A nanobody against a pentapeptide repeat protein

The target is a pentapeptide repeat-containing protein from Alphaproteobacteria, possibly a single domain of it: MHTIAKHHEEVLDLSGAFIRRTNLDGANLAKANLTGADCTNVSFRGANFSGAILDGTILRGADLSDAIGLDKAQLSKAIIDKSTVLPNYLR

The starting binder is a nanobody (VHH): QVQLVESGGGLVQAGGSLRLSCAASGFTVEDKLMAWYRQAPGKEREWVAAIIDDGGSTKYADSVKGRFTISRDNAKNTVYLQMNSLKPEDTAVYYCYVYSPGDYWGQGTQVTVSA

Predicted starting complex, target first:
Amino acid sequence: MHTIAKHHEEVLDLSGAFIRRTNLDGANLAKANLTGADCTNVSFRGANFSGAILDGTILRGADLSDAIGLDKAQLSKAIIDKSTVLPNYLR
Amino acid sequence: QVQLVESGGGLVQAGGSLRLSCAASGFTVEDKLMAWYRQAPGKEREWVAAIIDDGGSTKYADSVKGRFTISRDNAKNTVYLQMNSLKPEDTAVYYCYVYSPGDYWGQGTQVTVSA
């Protein structure tokens, strides 16, 4: 018997996915699993990240302007650099 | 104007197969993150499958891995869900979804799997 069986609905799992050069402006990524996903240069302007998992997510060159529901704890687990555009409330 | 129209649902016995179609208009499916979701009575809508990039990379919920296949036909601007080895637990309304240019859903197609 395993107590880790999920009791919630299945949520979008993009873990490890290669999603470079994709435009996800305004996308609803709430609760999505982006662990280790390659989001290099992806536009996420105004996208919703509430509860999203960003552990090891590659966000180099990504545009997170006006993103909703991001916090510093999520972002601290992601891979960002000076090319990553952060929303004003996290700068 | 963005529109998604699902079709191909129906009644099928356990172990059977169905192919769902999602015809898109107002945008091209080729380079979009698109997904199928489903909602069973009394439950929240849950993610089933996604098609991710121009190379056709795909992801699946654990409950459907090995049984369901998402694909797209760019010439027809259509996304498919091939459902094999169907179980009564797969009974739901199935929805097509596009993540950008916005939060657009189809109206859904009913799949009913009898024991």

The site lies in loops between target His8 and Leu29. It offers hydrophobic side chains (Leu12, Leu14, Phe18, Ile19, Leu24, Leu29), exposed backbone and the positive charge of Arg21. The nanobody's framework lies along target Glu10 to Asp13, while its binding loops, CDR1, CDR2 and CDR3, cover much of the remainder. Numbering is sequential along each chain and follows no antibody scheme.

Every structure and binding outcome here is a computed prediction, not a measurement. Each mutant is made from and compared with the reference, the best design so far. Mutations are always in the binder.

Glu30Ser changes a CDR1 residue with no lasting target contact. Predicted affinity stands level with that of the reference. Serine makes no contact either, which probably explains the indifference, and Glu30 stays.

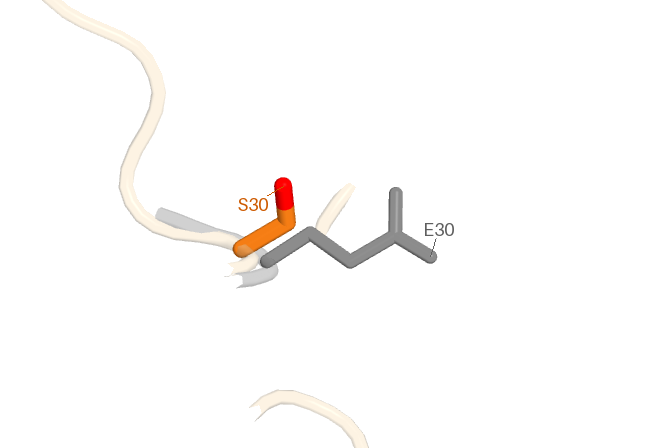
Glu30Ser is shown with the old side chain gray and the new one orange; target residues, blue in close-ups, are too distant to appear. Each close-up shows one of several predicted models, with close polar atoms joined by dashes; the discussion ignores those that don't recur across predictions.

Lys32Thr + Gly55Leu + Asp103Asn changes two residues without steady contacts and, in CDR3, an aspartate that grazes target Asn28. The predicted effect on binding is favorable, and this mutant becomes the reference. Asn103 hydrogen-bonds to the backbone of target Gly26 and Asn28 and rests against Ala27 and Asn28. Leu55 brushes target Arg21, while Thr32 stays free. An amide can donate hydrogen bonds where a carboxylate cannot, but the gain cannot be assigned to any one mutation.

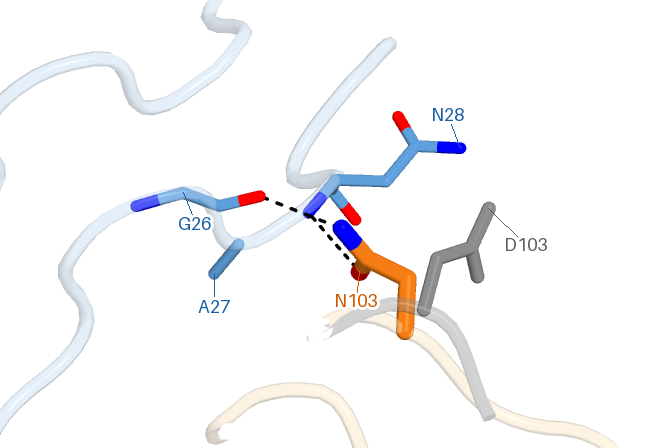
Asp103Asn is shown with target Gly26, Ala27 and Asn28.

Asp54Asn + Tyr99Phe alters a CDR2 aspartate salt-bridged to target Arg21 and a CDR3 tyrosine lying against target Leu12 and Leu29. Binding is expected to deteriorate. Asn54 loses hold of the target, Phe99 keeps only Leu12, and binder Asn103 no longer packs against target Asn28. The missing charge, the missing hydroxyl or both may be responsible.

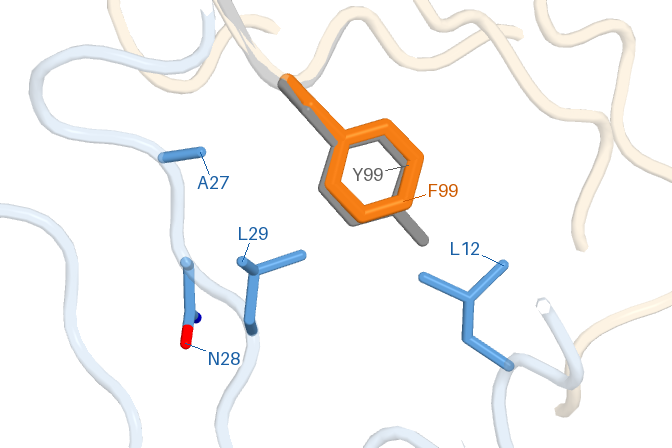
Tyr99Phe is shown with target Leu12, Ala27, Asn28 and Leu29.

Ile52Phe + Lys59Arg + Tyr99Val replaces the same tyrosine and two CDR2 residues. Ile52 touches target Leu14 and makes a backbone hydrogen bond to Thr22, while Lys59 bonds to the backbone of target Ser15. Computed affinity falls below that of the reference. Phe52 and Arg59 both reach target Ala17, but the Thr22 bond disappears, and Val99 touches only target Ala27. Valine is plausibly too short to reach the leucines, though its effect is not isolated.

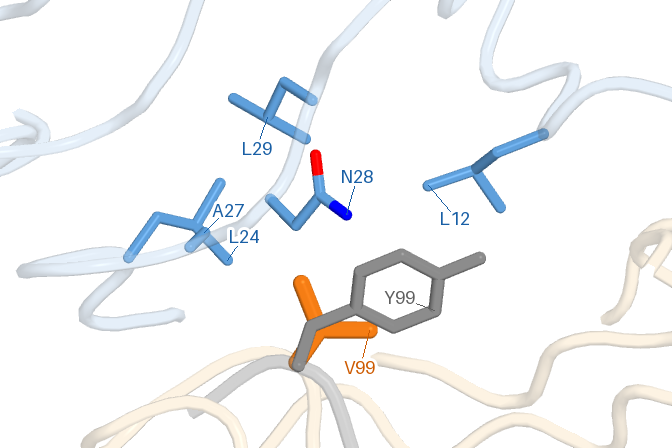
Tyr99Val is shown with target Leu12, Leu24, Ala27, Asn28 and Leu29.

Ile52Phe + Asn103Ser changes the isoleucine on target Leu14 and the asparagine bonded to target Gly26 and Asn28. The modelled effect on binding is unfavorable. Phe52 meets target Leu14, Ala17 and Ile19 but again lacks the Thr22 bond, and Ser103 makes no lasting contact. The wider hydrophobic contact apparently does not repay what is lost.

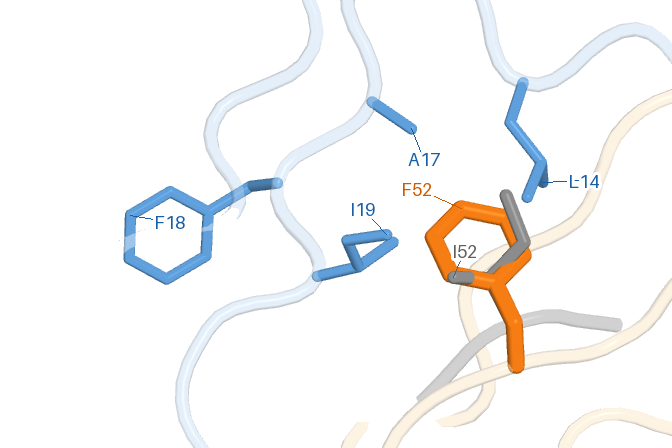
Ile52Phe is shown with target Leu14, Ala17, Phe18 and Ile19.

Leu55Ile + Tyr99Leu replaces the leucine grazing target Arg21 and the tyrosine on target Leu12 and Leu29. Binding is predicted to deteriorate sharply. Ile55 is out of contact, Leu99 settles on target Leu24, and the nanobody shifts. It gains contacts at target Ser15, Ala17 and Ile19 but loses the Arg21 salt bridge, the Thr22 bond and the packing of binder Leu33 against target Leu24. The tyrosine may help to set the binder's position.

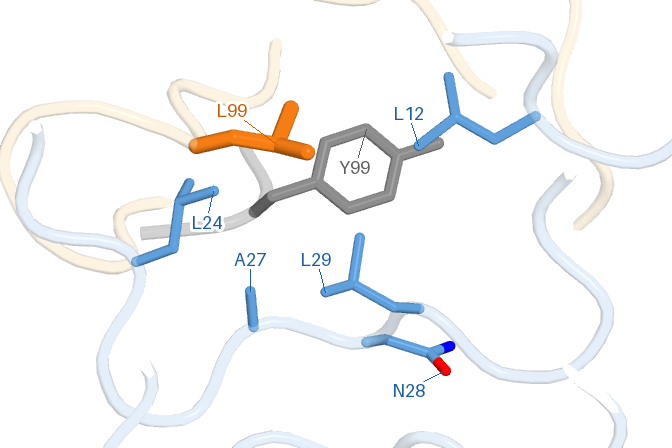
Tyr99Leu is shown with target Leu12, Leu24, Ala27, Asn28 and Leu29.

Asp53Gly + Asp54Gly removes two CDR2 side chains, the first skimming target Phe18 and Thr22, the second paired with target Arg21. Predicted affinity rises above that of the reference, and both glycines are carried forward. Gly53 takes over from Ile52 the backbone hydrogen bond to target Thr22, while Gly54 only brushes Arg21 and Thr22. Binder Asp31 gains a backbone-to-backbone bond with target Asn23, and binder Leu55 meets target Phe18. Glycine's small size and flexibility may let the loops seat better, outweighing the loss of the salt bridge and of contacts from binder Ser100 to target Asn23 and binder Asn103 to target Ala27.

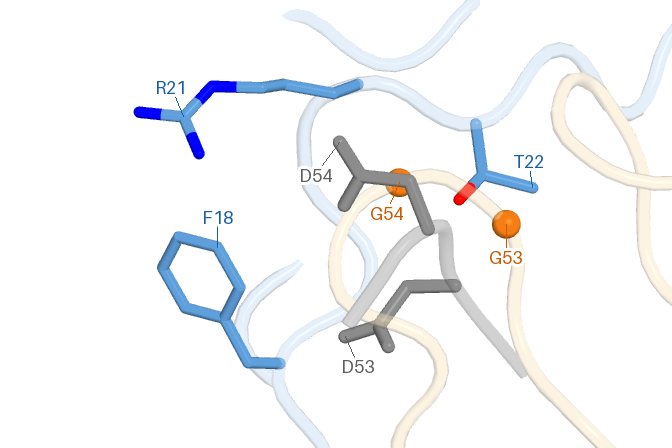
Asp53Gly + Asp54Gly is shown with target Phe18, Arg21 and Thr22.

Tyr99Phe + Asn103Trp changes the tyrosine, which now spans target Leu12, Ala27, Asn28 and Leu29, and the asparagine bonded to target Gly26 and Asn28. The computed effect on binding is unfavorable. Trp103 keeps the Gly26 bond and covers Ala27 and Asn28, but Phe99 again retains only Leu12. The repeated pattern suggests that the hydroxyl helps seat the ring, although tryptophan may share the blame.

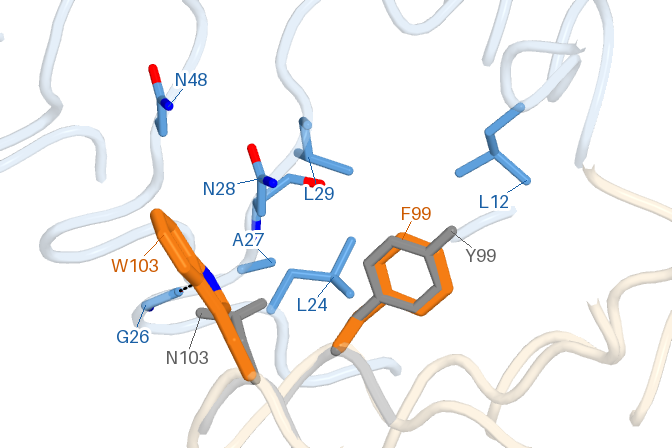
Tyr99Phe + Asn103Trp is shown with target Leu12, Leu24 and Gly26 to Leu29.

Leu33Gln + Leu55His replaces a CDR1 leucine lying against target Leu14 and Leu24 and the leucine on target Phe18. Binding is expected to deteriorate greatly. No reliable bound arrangement emerges, so new contacts cannot be described. More polar side chains probably suit these hydrophobic surfaces poorly.

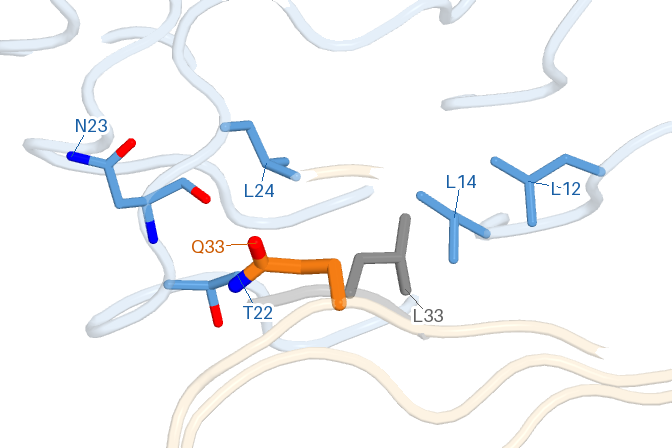
Leu33Gln, overlaid on the reference pose, is shown with target Leu12, Leu14 and Thr22 to Leu24.

Asp31Thr + Leu33Thr + Gly53Asp changes the leucine on target Leu14 and Leu24 and the residues whose backbones bond to target Asn23 and Thr22. Modelled affinity stands far below that of the reference. The binder cannot be placed with confidence. A smaller, more polar residue at 33 and the loss of glycine at 53 are both plausible causes.

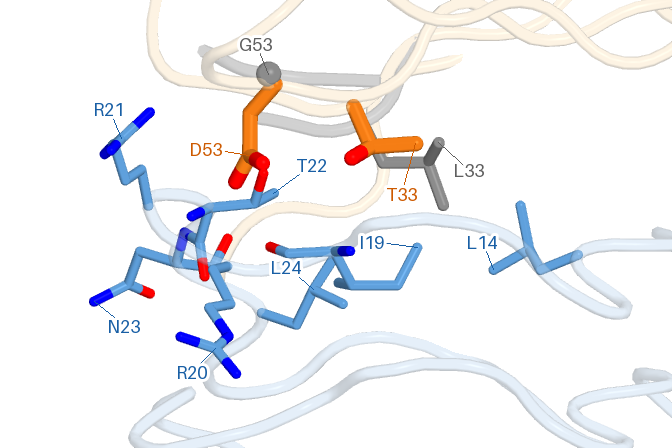
Leu33Thr + Gly53Asp, overlaid on the reference pose, is shown with target Leu14 and Ile19 to Leu24.

Asn103Ser alone removes the amide beside the backbone of target Gly26 and Asn28. The predicted effect on binding is about neutral, and Asn103 stays. Ser103 has no steady contact, so the asparagine's hydrogen bonds seem to add little in this background. The earlier gain involving Asp103Asn may instead reflect removal of the charge, or the accompanying mutations.

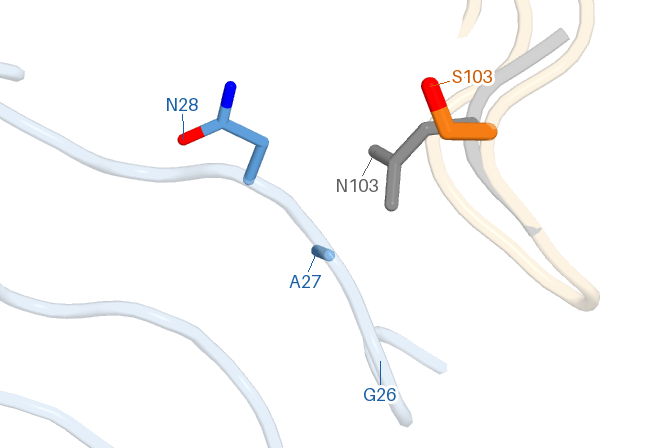
Asn103Ser is shown with target Gly26, Ala27 and Asn28.

Ser100Asp changes a CDR3 serine that touches target Leu24 and hydrogen-bonds to Asn23 and the backbone of Asp25. Binding is predicted to deteriorate severely. Asp100 rests against target Asn23 and Leu24 but makes neither bond. The likely reason is that a hydrogen-bond donor has given way to a negative charge, close to the target's own Asp25.

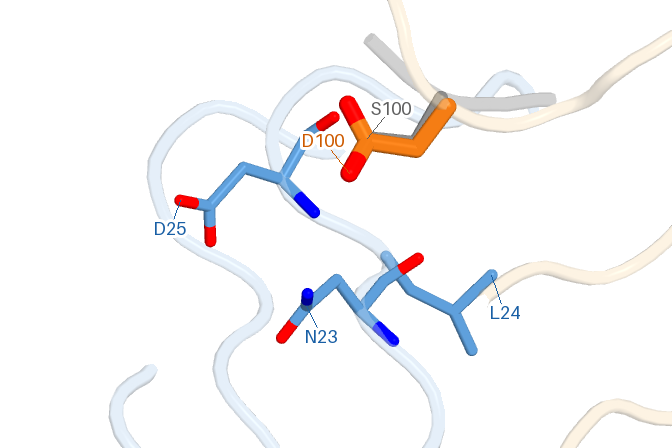
Ser100Asp is shown with target Asn23, Leu24 and Asp25.

Gly53Tyr + Lys59Phe + Asn103Met replaces residues hydrogen-bonded, respectively, to target Thr22, to Ser15, and to Gly26 and Asn28; the lysine also touches target Leu14. Computed affinity drops far below that of the reference. There is no dependable model of the complex to explain why, but crowding at 53 and loss of the lysine's donor group are candidates.

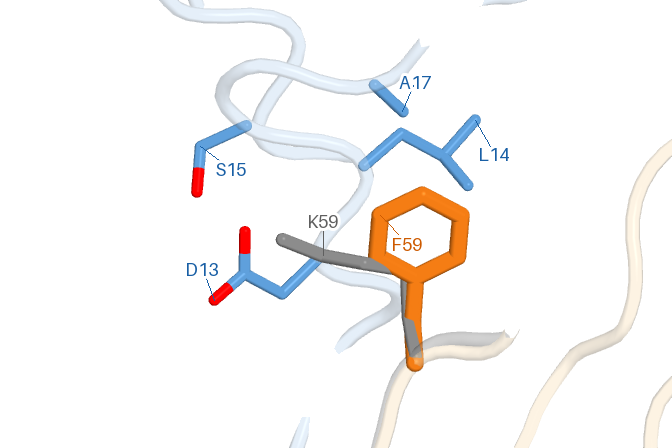
Lys59Phe, overlaid on the reference pose, is shown with target Asp13, Leu14, Ser15 and Ala17.

Tyr99Trp enlarges the ring that lies against target Leu12, Ala27, Asn28 and Leu29. The modelled effect on binding is strongly unfavorable. The binder's placement becomes uncertain. Since this mutation stands alone, aromatic character appears insufficient here, and the indole may be too broad for the space.

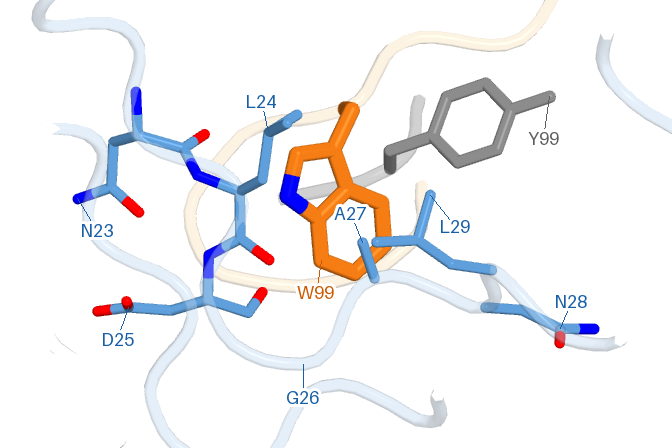
Tyr99Trp is shown with target Asn23 to Leu29.

Asp31Leu + Tyr99Leu changes that tyrosine again, along with the aspartate whose backbone pairs with target Asn23. Binding is expected to weaken. Leu31 preserves the backbone bond, but Leu99 touches only target Ala27, and binder Leu33 loses target Leu24. Reduced hydrophobic packing is the likeliest cause.

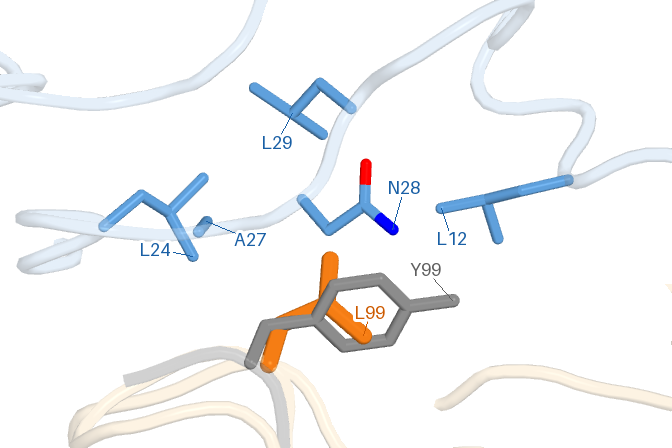
Tyr99Leu is shown with target Leu12, Leu24, Ala27, Asn28 and Leu29.

Leu33Phe + Gly54Asn enlarges the leucine on target Leu14 and Leu24 and the glycine skimming target Arg21 and Thr22. Predicted affinity stands far below that of the reference. Phe33 keeps both leucines and adds target Leu12, while Asn54 has no lasting contact. However, binder Asp31 loses its bond with target Asn23, and binder Tyr99 loses target Leu29, although binder Ser100 gains a bond to the Asn23 backbone. The larger ring may displace its neighbours, but a cost at position 54 cannot be excluded.

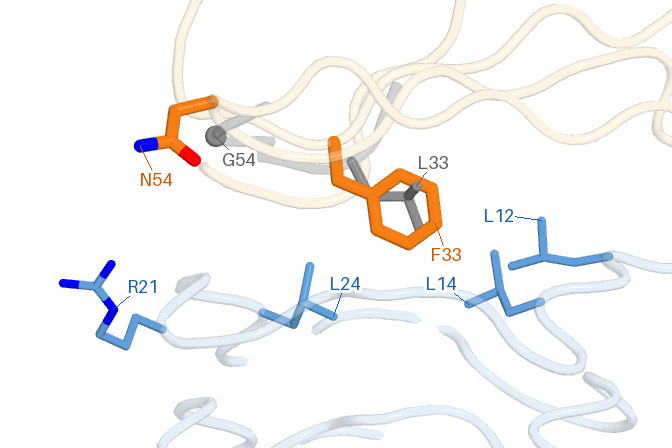
Leu33Phe + Gly54Asn is shown with target Leu12, Leu14, Arg21 and Leu24.

Thr32Leu + Leu33Ser + Ile52Val changes a threonine grazing target Thr22 and Asn23, the leucine on target Leu14 and Leu24, and the isoleucine on target Leu14 and Ile19. The computed effect on binding is strongly unfavorable. No trustworthy pose results. Shortening both 33 and 52 may leave target Leu14 poorly covered.

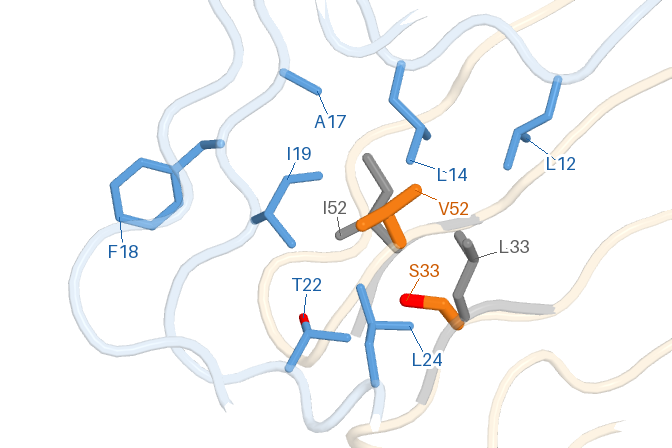
Leu33Ser + Ile52Val, overlaid on the reference pose, is shown with target residues including Leu14, Ile19 and Leu24.

Gly54Asp returns the starting residue to a position where glycine only brushes target Arg21 and Thr22. Binding is predicted to improve, and this mutant becomes the reference. Asp54 lies against target Arg21 and restores the salt bridge, the probable source of the gain. The earlier double-glycine mutant therefore seems to owe its advantage to Asp53Gly, which masks a cost at 54.

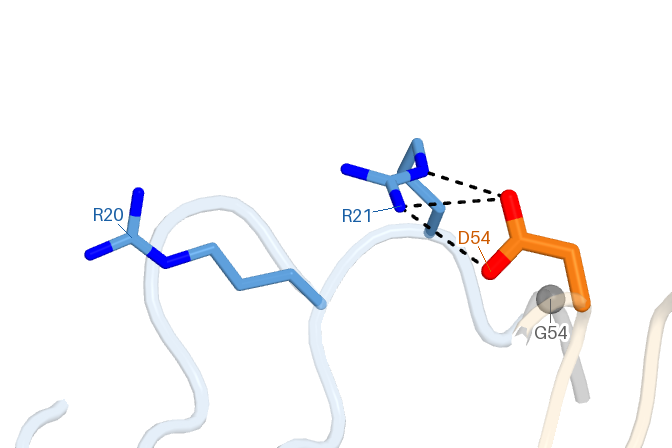
Gly54Asp is shown with target Arg20 and Arg21.

The best design overall carries Lys32Thr + Asp53Gly + Gly55Leu + Asp103Asn, has a confidently modelled interface, and is predicted to bind far better than the start: QVQLVESGGGLVQAGGSLRLSCAASGFTVEDTLMAWYRQAPGKEREWVAAIIGDLGSTKYADSVKGRFTISRDNAKNTVYLQMNSLKPEDTAVYYCYVYSPGNYWGQGTQVTVSA

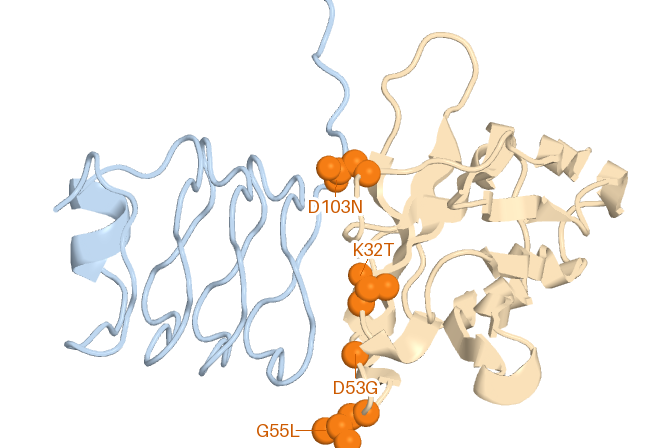
The whole complex is shown with the target pale blue, the binder pale orange and the side chains that differ from the start as orange spheres.

The predictions favor a binder that covers this target's hydrophobic side chains with closely fitted partners: Leu33 on target Leu14 and Leu24, Ile52 on target Leu14 and Ile19, and Tyr99 across target Leu12 and Ala27 to Leu29. Every mutant altering one of these three fares worse, although only position 99 is tested alone. Around them, the predictions favor glycine at 53, aspartate at 54 facing target Arg21, and a small hydrogen-bond donor, serine, at 100. Leu55 on target Phe18, Lys59 at target Ser15 and the backbone of Asp31 at target Asn23 accompany the best result, while positions 30 and 103 tolerate serine. Framework Glu46, Trp47 and Ala61 contact target Glu9 to Asp13 but are untested, as is the possible repulsion between binder Glu44 and target Glu9. The changes to avoid, on these predictions, are polar or bulkier residues at 33, replacements for Tyr99, a return to aspartate at 53, loss of the negative charge at 54, and aspartate at 100.